# Designing an antibody Fv against an XRE family transcriptional regulator

An isoleucine on a target helix, ringed by the starting antibody's VL loops, is the landmark of this site. The target is an XRE family transcriptional regulator from Actinomycetes. All structures and binding effects here are model predictions, not experimental findings.

Target sequence: MTDLAMRPLGRAAHKASVESASPAIVARLQEVLGRDVVAIITGKTPRQVSRWISGDATPPLGEQRLLRDTFQVVELLAEVDPDEVVRAWFIGMNPQLEDAAPAEVIAEGRVRDVMAAARAFVNAG

Starting Fv: VH: QVQLVQSGAEVKKPGSSVKVSCKASGGRFSHYSYHWVRQAPGQGLEWMGGIIPINGNTDYNQRFKGRVTITADESTSTAYMELSSLRSEDTAVYYCARGVLIGGGYAFFLYWGQGTLVTVSS VL: DIVMTQTPLSLSVTPGQPASISCRSSQSLRLFFADYLLHWYLQKPGQSPQLLIYFASSRASGVPDRFSGSGSGTDFTLKISRVEAEDVGVYYCMQTRQTPLTFGQGTKLEIK

Predicted complex (target, then binder):
């Protein structure tokens, strides 16, 4: 099953995150999480998020990394649940994150803890 | 694709009980909430209660306290609702629905069963 | 209990014309972000309810973009920009801010 020409879902998700342009990543994140949540996660305004999607502005390097890392969390969850459920996961309080919402925890700079919580959520099924 | 399939229609006498099943397929079972919503003929939707299978926690609408019992069986991915001491006003379609969990509560119901008609008549 | 009040309870609409349904809650439905725990369902004749809008304004997958939700706090609106024959049914708002979960009374939409 590990044919180099055919790879499992994990390879597809990784490839998408590496090859996506910043506007495409932000657009996907806005589609799932909503513009206001993306703004909160990055510490920016909803208007700035819109300018990133349109290409009128480019996110700073730190925010680009954060957006890509958040994108990887979204795509991991999307492997097992539809976008509506993924969005609810990001804004609901999470016991593994001290009852904080994953979006809040990412905004605090702890996206690795959120990825661990997402893996636990996917694997517990 | 997630599906919720309910048990078939029932005709019951007043004073008896009914137990309706809701089998989930095509997805994960334990990390969601399962709810029961009824609709009397020509009437609106009324939430009866819900369960979180992974920990067994239940919430009930006080209107039904003491008459409704909601359970779940993780091994069969099935939720159940039992309504006791049936009356003619309990005649309704009973829906199961899968809800999304958020910390501190519930959210929207994305998937619904086909409904189970329960008729209570003498 | 949070009381959900829908207006109107009945709508008769000419195809291609807009429709607007109001839902008012007796308490704020705000969650700690900008999202509200207010959801809209359509029940087509003879069918189970189906999710249209979640968190007040987000369209569920597969829902046409002629459906939109808006509002904040206690006042919410579902709009259909151009009503089509397939939109016939009963529309319900539902709050999930606290138990018991409660629905509005429903708004029946008919084609004129």
């Amino acid at each position: 099953m590990t044919d180099l020409a055919m790879r499992p879902l994990g390879r597809a998700a990784h490839k998408a995150s590496v090859e996506s342009a910043s506007p495409a990543i932000v657009a996907r994140l806005q589609e799932v999480l909503g513009r206001d949540v993306v703004a909160i996660i990055t510490g920016k305004t909803p208007r700035q998020v819109s300018r990133w999607i349109s290409g009128d502005a480019t996110p700073p390097l730190g925010e680009q990394r954060l957006l890509r890392d958040t994108f990887q969390v979204v795509e991991l969850l999307a492997e097992v649940d539809p976008d509506e459920v993924v969005r609810a996961w990001f804004i609901g309080m999470n016991p593994q994150l001290e009852d904080a919402a994953p979006a809040e925890v990412i905004a605090e700079g702890r996206v690795r803890d959120v990825m661990a919580a997402a893996r636990a959520f996917v694997n517990a099924g | 694709q997630v599906q919720l399939v309910q048990s078939g229609a029932e005709v019951k006498k007043p004073g008896s009980s009914v137990k309706v099943s809701c089998k989930a397929s095509g997805g994960r079972f334990s990390h969601y909430s399962y709810h029961w919503v009824r609709q009397a003929p020509g009437q609106g939707l009324e939430w009866m209660g819900g369960i979180i299978p992974i920990n067994g926690n239940t919430d009930y609408n006080q209107r039904f306290k003491g008459r409704v019992t909601i359970t779940a069986d993780e091994s069969t991915s099935t939720a159940y609702m039992e309504l006791s001491s049936l009356r003619s006003e309990d005649t309704a379609v009973y829906y199961c629905a899968r809800g999304v969990l958020i910390g501190g509560g519930y959210a929207f119901f994305l998937y619904w069963g086909q409904g189970t008609l329960v008729t209570v008549s003498s | 209990d949070i009381v959900m009040t829908q207006t109107p309870l009945s709508l008769s609409v000419t195809p291609g014309q807009p429709a607007s349904i109001s839902c008012r809650s007796s308490q704020s439905l705000r969650l700690f972000f900008a999202d509200y725990l207010l959801h809209w369902y359509l029940q087509k004749p003879g069918q189970s309810p189906q999710l249209l809008i979640y968190f007040a304004s987000s369209r569920a997958s597969g829902v046409p973009d002629r459906f939109s939700g808006s509002g904040s706090g206690t006042d919410f609106t579902l709009k259909i920009s151009r009503v089509e024959a397939e939109d016939v049914g009963v529309y319900y708002c539902m709050q999930t801010r606290q138990t018991p979960l409660t629905f509005g009374q429903g708004t029946k939409l008919e084609i004129k």

Numbering is sequential along each chain. Binder residues are marked VH or VL, and unmarked residues belong to the target. Each design modifies the best one so far, called the working design.

## 1. VH His31 to Arg

What the VH His31 to Arg variant does to predicted binding, relative to the starting Fv, is essentially nothing. Either side chain at this CDR-H1 position rests against Phe121 and Ala124, and the added charge finds no partner. Elsewhere, VH Phe108 loses contact with Ala88. The change is not kept.

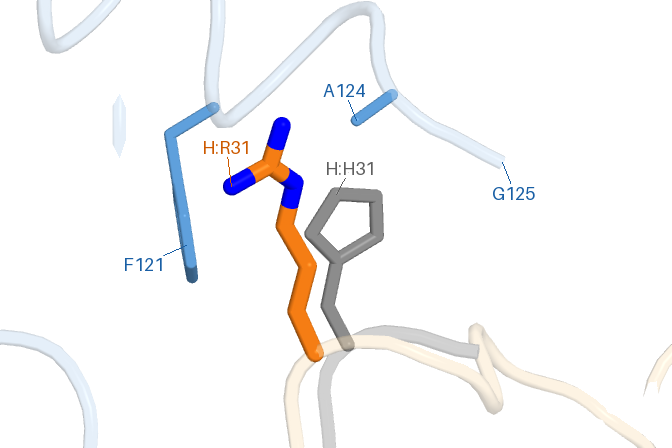
VH His31 to Arg beside Phe121 and Ala124, with the old side chain gray, the new one orange and target residues blue. Each close-up shows one of several predicted models, with close polar atoms joined by dashes; the description keeps to bonds found in a majority of the models.

## 2. VL Tyr54 to Ser

With VL Tyr54 to Ser in place, predicted binding is far weaker than for the working design. This framework tyrosine lies against Glu84, whereas the serine variant cannot be placed reliably on the target. A small, neutral side chain may remove support and offer nothing in exchange. Tyrosine stays.

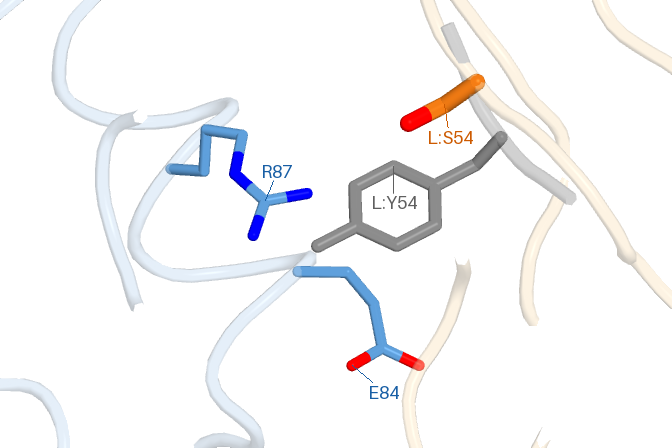
VL Tyr54 to Ser, shown with Glu84 and Arg87.

## 3. VH Arg28 to Ser and VH Ile102 to Val

VH Arg28 to Ser and VH Ile102 to Val together bring modelled binding down. The CDR-H1 arginine forms a salt bridge with Asp81, hydrogen-bonds to the Phe121 backbone and lies against Phe121 and Gly125. Serine only grazes Gly125. In CDR-H3, valine keeps isoleucine's contact with Ala88 and trades Gly92 for Ile91. Losing the arginine's interactions is a plausible cause, though the changes are not separated. Neither is kept.

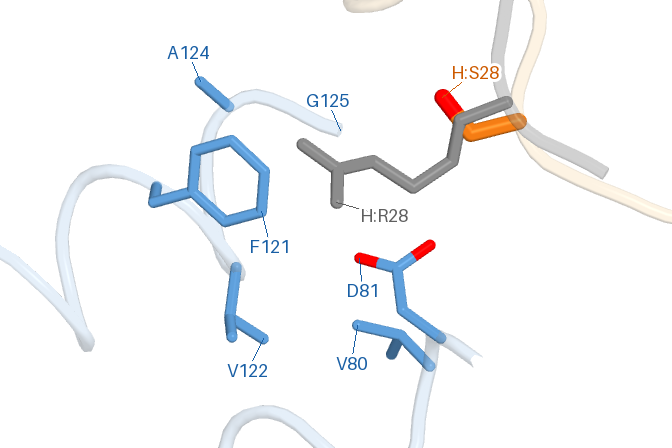
VH Arg28 to Ser near Asp81, Phe121 and Gly125.

## 4. VH Arg28 to Phe and VL Phe33 to Lys

Predicted binding after VH Arg28 to Phe and VL Phe33 to Lys is about the same. VH Phe28 gives up the salt bridge and hydrogen bond but settles against Val80 and Gly125. In CDR-L1, lysine retains Ile40 and loses Ala103, while neighbouring VL Phe32 also reaches Ile40. New nonpolar contact may offset the lost polar bonds, or one change may mask the other. The working design stands.

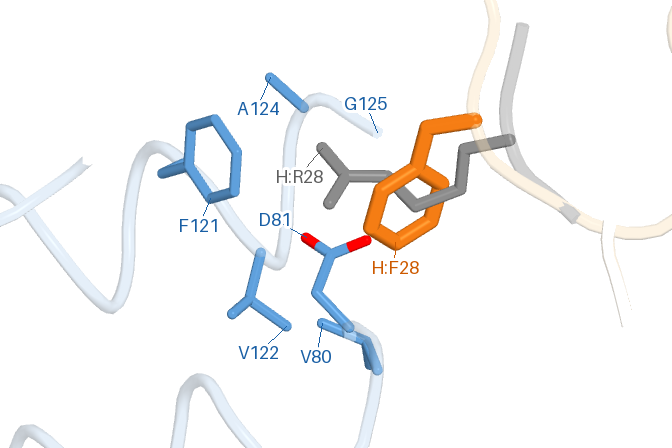
VH Arg28 to Phe near Val80, Asp81, Phe121 and Gly125.

## 5. VL Ala60 to Tyr and VL Ser61 to Asn

The variant with VL Ala60 to Tyr and VL Ser61 to Asn leaves computed binding essentially unchanged. Both CDR-L2 positions face Glu84. Tyrosine makes real contact where alanine hardly reaches, but asparagine loses the hydrogen bonds made by serine's backbone and side chain. The gain and loss may cancel, and neither change is carried forward.

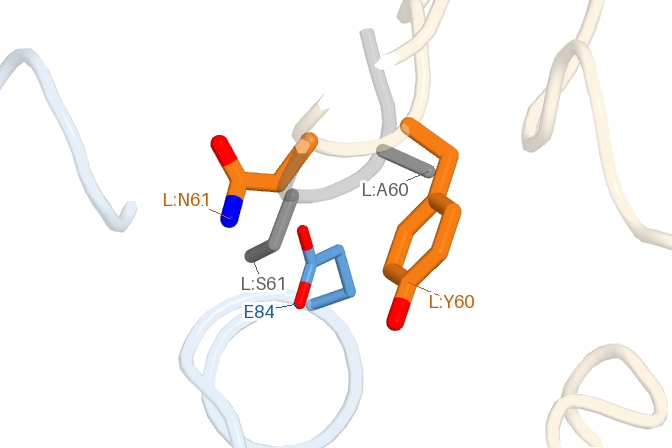
VL Ala60 to Tyr and VL Ser61 to Asn around Glu84.

## 6. VL Asp35 to Phe

With VL Asp35 to Phe in place, binding is predicted to be stronger than for the working design. The CDR-L1 aspartate pairs with Arg87 and touches Ile91. Phenylalanine sacrifices that salt bridge and spreads across Asp36, Val37 and Ile91. Covering this largely hydrophobic patch appears to be worth more than the ion pair.

Elsewhere, VL Tyr54 gains contact with Arg87 as VL Phe55 loses it, and VH Val100 leaves Ala88. This becomes the working design.

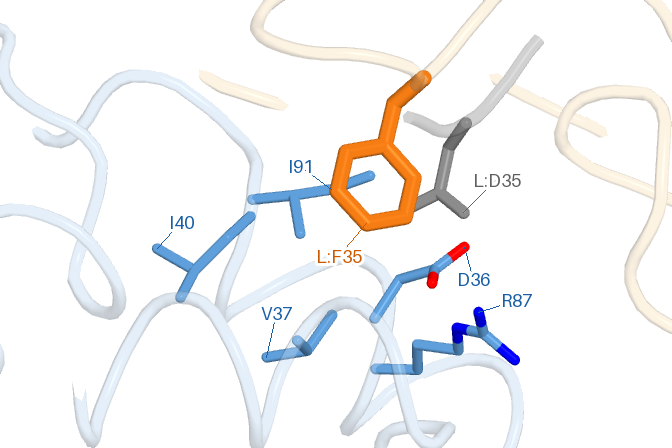
VL Asp35 to Phe among Asp36, Val37, Ile40, Arg87 and Ile91.

## 7. VH Gly103 to Asn and VH Leu110 to Met

VH Gly103 to Asn and VH Leu110 to Met, both in CDR-H3, lower predicted binding. Glycine makes a backbone-to-backbone hydrogen bond with Met93. Asparagine instead touches Met93 and bonds to its backbone through the side chain. Methionine keeps leucine's contact with Glu84 and adds Pro82. The contacts do not clearly explain the decline, although the direct backbone pairing may matter. Both changes are dropped.

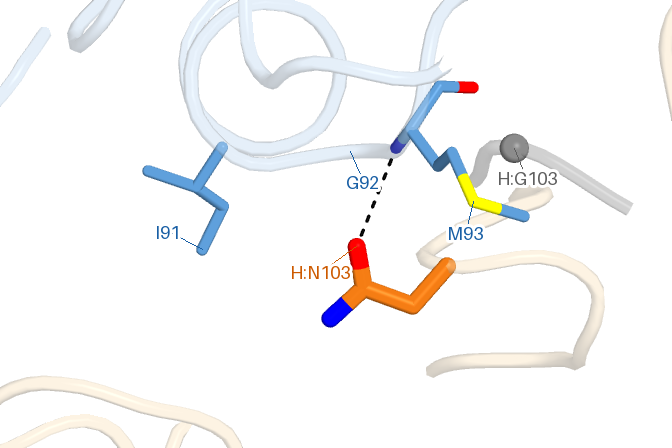
VH Gly103 to Asn beside Ile91, Gly92 and Met93.

## 8. VH Gly103 to Ser and VH Leu110 to Gln

Modelled binding after VH Gly103 to Ser and VH Leu110 to Gln is much weaker. Serine touches Met93 without glycine's backbone hydrogen bond. Where leucine rests on Glu84, the polar glutamine only skims Pro82, Glu84 and Val85. VL Ser61 also loses a hydrogen bond to Glu84, although VH Tyr32 gains contact with Val85. The cost may be spread over these losses, and neither change is retained.

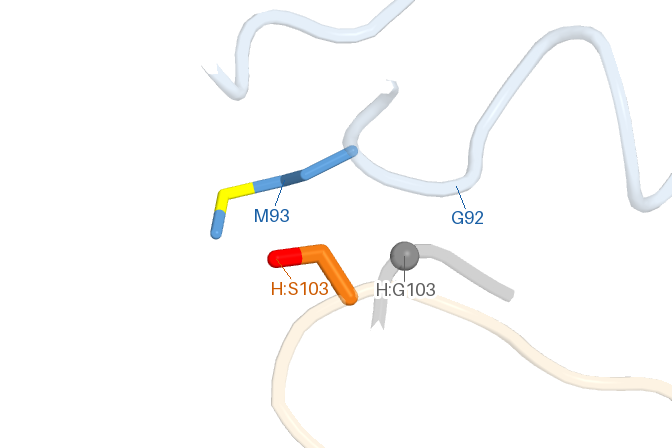
VH Gly103 to Ser beside Gly92 and Met93.

## 9. VL Phe35 to Leu and VL Ser61 to Asp

What VL Phe35 to Leu and VL Ser61 to Asp do to predicted binding is reduce it sharply. Leucine loses the ring's packing against Asp36, Val37 and Ile91, offering just a backbone hydrogen bond to Asp36. VL Asp61 keeps the backbone bond to Glu84 but loses the side-chain one and brings like charges together.

Contacts also shift elsewhere, with VL Phe55 exchanging Ala88 for Arg87. Lost hydrophobic cover and charge repulsion could both contribute. The working design is unchanged.

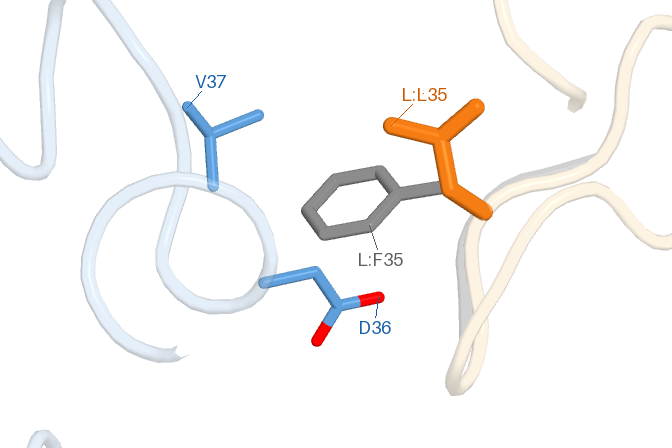
VL Phe35 to Leu near Asp36 and Val37, with the old binder laid onto the new pose.

## 10. VH Phe108 to Lys and VH Leu110 to Ile

With VH Phe108 to Lys and VH Leu110 to Ile in place, computed binding is far weaker. In the working design, these CDR-H3 residues both lie against Glu84, and the phenylalanine also covers Ala88. The variant has no dependable bound structure, so its contacts are unknown. Burying a charge in place of a ring may be costly, but isoleucine's different branching could also matter. Both are discarded.

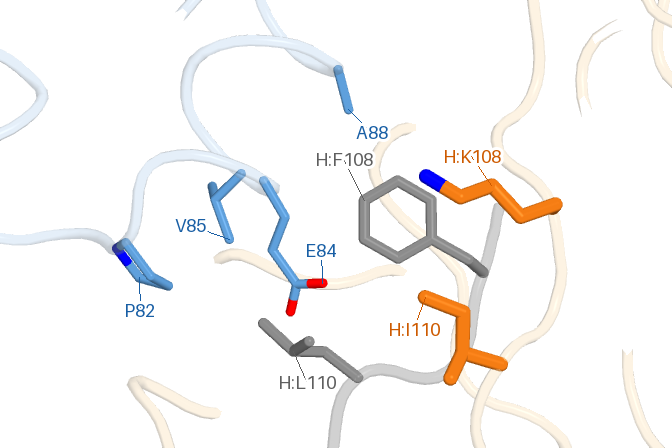
VH Phe108 to Lys and VH Leu110 to Ile, shown with Pro82, Glu84, Val85 and Ala88.

## 11. VH His31 to Arg

VH His31 to Arg, now on the binder carrying VL Phe35, leaves predicted binding about level. Histidine here touches Ala124, and arginine extends to Phe121 as well. As in design 1, its charge goes unpaired, which may be why the extra reach brings no benefit. The change is not adopted.

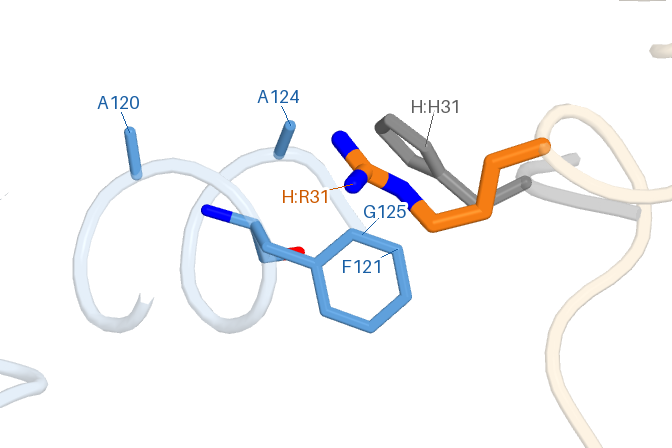
VH His31 to Arg near Ala120, Phe121, Ala124 and Gly125.

## 12. VH His31 to Val and VL Phe33 to Tyr

Binding after VH His31 to Val and VL Phe33 to Tyr is predicted to be stronger. Valine touches Ala124 just as histidine does, and tyrosine takes over phenylalanine's contact with Ile40. A small nonpolar side chain is a reasonable neighbour for alanine, but the unchanged contacts neither explain the gain nor assign it to one change. Both enter the working design.

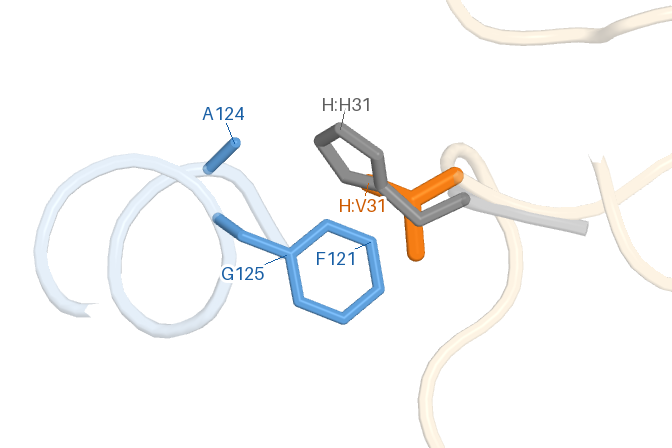
VH His31 to Val beside Phe121, Ala124 and Gly125.

## 13. VH Arg28 to Tyr and VL Phe35 to Trp

The variant with VH Arg28 to Tyr and VL Phe35 to Trp greatly reduces modelled binding. Tyrosine lies against Val80, Val122 and Gly125, but lacks arginine's salt bridge to Asp81 and its hydrogen bonds to the Phe121 and Val122 backbones. VH Arg98 pairs with Asp81 instead.

Tryptophan keeps Val37 and Ile91 but trades Ile40 for Asp36, and VL Leu31 loses Ile91. Since design 4 tolerates a ring at VH position 28, tryptophan's bulk may be part of the problem. Neither change is kept.

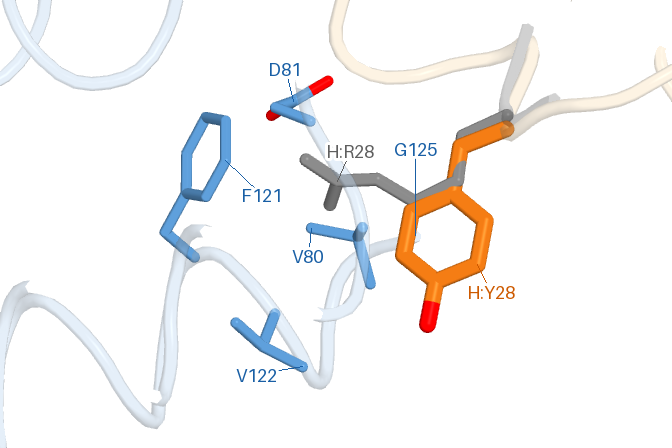
VH Arg28 to Tyr among Val80, Asp81, Phe121, Val122 and Gly125.

## 14. VL Tyr33 to Arg and VL Tyr54 to Asp

With VL Tyr33 to Arg and VL Tyr54 to Asp in place, predicted binding is stronger than for the working design. VL Arg33 preserves the Ile40 contact and adds a salt bridge to Glu104. VL Asp54 replaces tyrosine's packing against Glu84 and Arg87 with a salt bridge to Arg87, which the neutral serine of design 2 cannot supply.

Nearby, VL Ser58 now touches Arg87 without hydrogen-bonding to it, and VL Ala60 meets Glu84. Matching charges probably help, though neither change is tested alone. Both are kept.

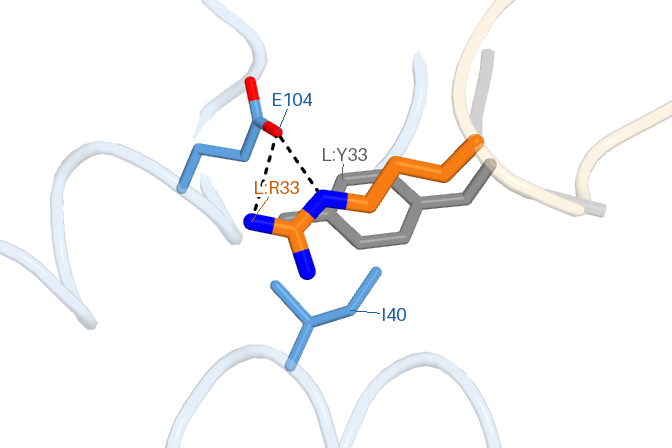
VL Tyr33 to Arg beside Ile40 and Glu104.

## The resulting Fv

Design 14 is the best overall, with predicted binding far stronger than at the start and a confidently modelled interface. It carries VH His31 to Val, VL Phe33 to Arg, VL Asp35 to Phe and VL Tyr54 to Asp.

Final sequence: VH: QVQLVQSGAEVKKPGSSVKVSCKASGGRFSVYSYHWVRQAPGQGLEWMGGIIPINGNTDYNQRFKGRVTITADESTSTAYMELSSLRSEDTAVYYCARGVLIGGGYAFFLYWGQGTLVTVSS VL: DIVMTQTPLSLSVTPGQPASISCRSSQSLRLFRAFYLLHWYLQKPGQSPQLLIDFASSRASGVPDRFSGSGSGTDFTLKISRVEAEDVGVYYCMQTRQTPLTFGQGTKLEIK

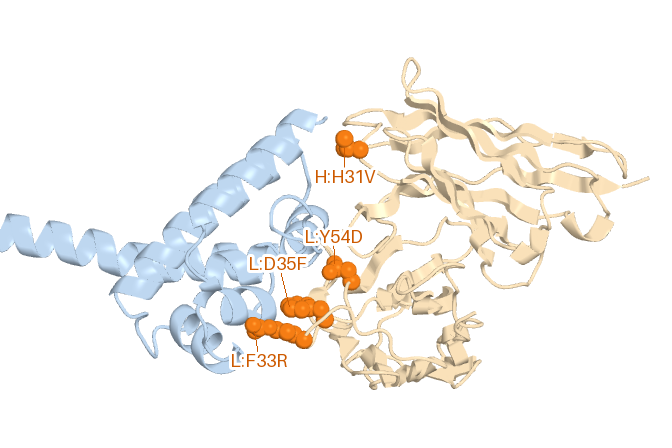
The whole final complex, with the target pale blue, the binder pale orange and side chains that differ from the start as orange spheres.

## What this target wants from a binder

The predictions favor hydrophobic cover over Val37, Ile40 and Ile91, especially from VL Phe35, the only gain traced to a single change. Around that patch they favor complementary charges: VL Arg33 for Glu104, VL Asp54 for Arg87 and, farther along, VH Arg28 for Asp81, although phenylalanine there is tolerated in one pairing.

The favored design also has nonpolar VH Phe108 and VH Leu110 along the stretch from Pro82 to Ala88, and compact VH Val31 against Ala124. VH Gly103 pairs with the Met93 backbone, and VL Ser61 hydrogen-bonds to Glu84.

The clearest thing to avoid is serine at VL position 54. On the less direct evidence of paired changes, the predictions also disfavor leucine or tryptophan at VL position 35, aspartate at VL position 61, serine or tyrosine at VH position 28, asparagine or serine in place of VH Gly103, and charged or polar replacements for VH Phe108 and VH Leu110.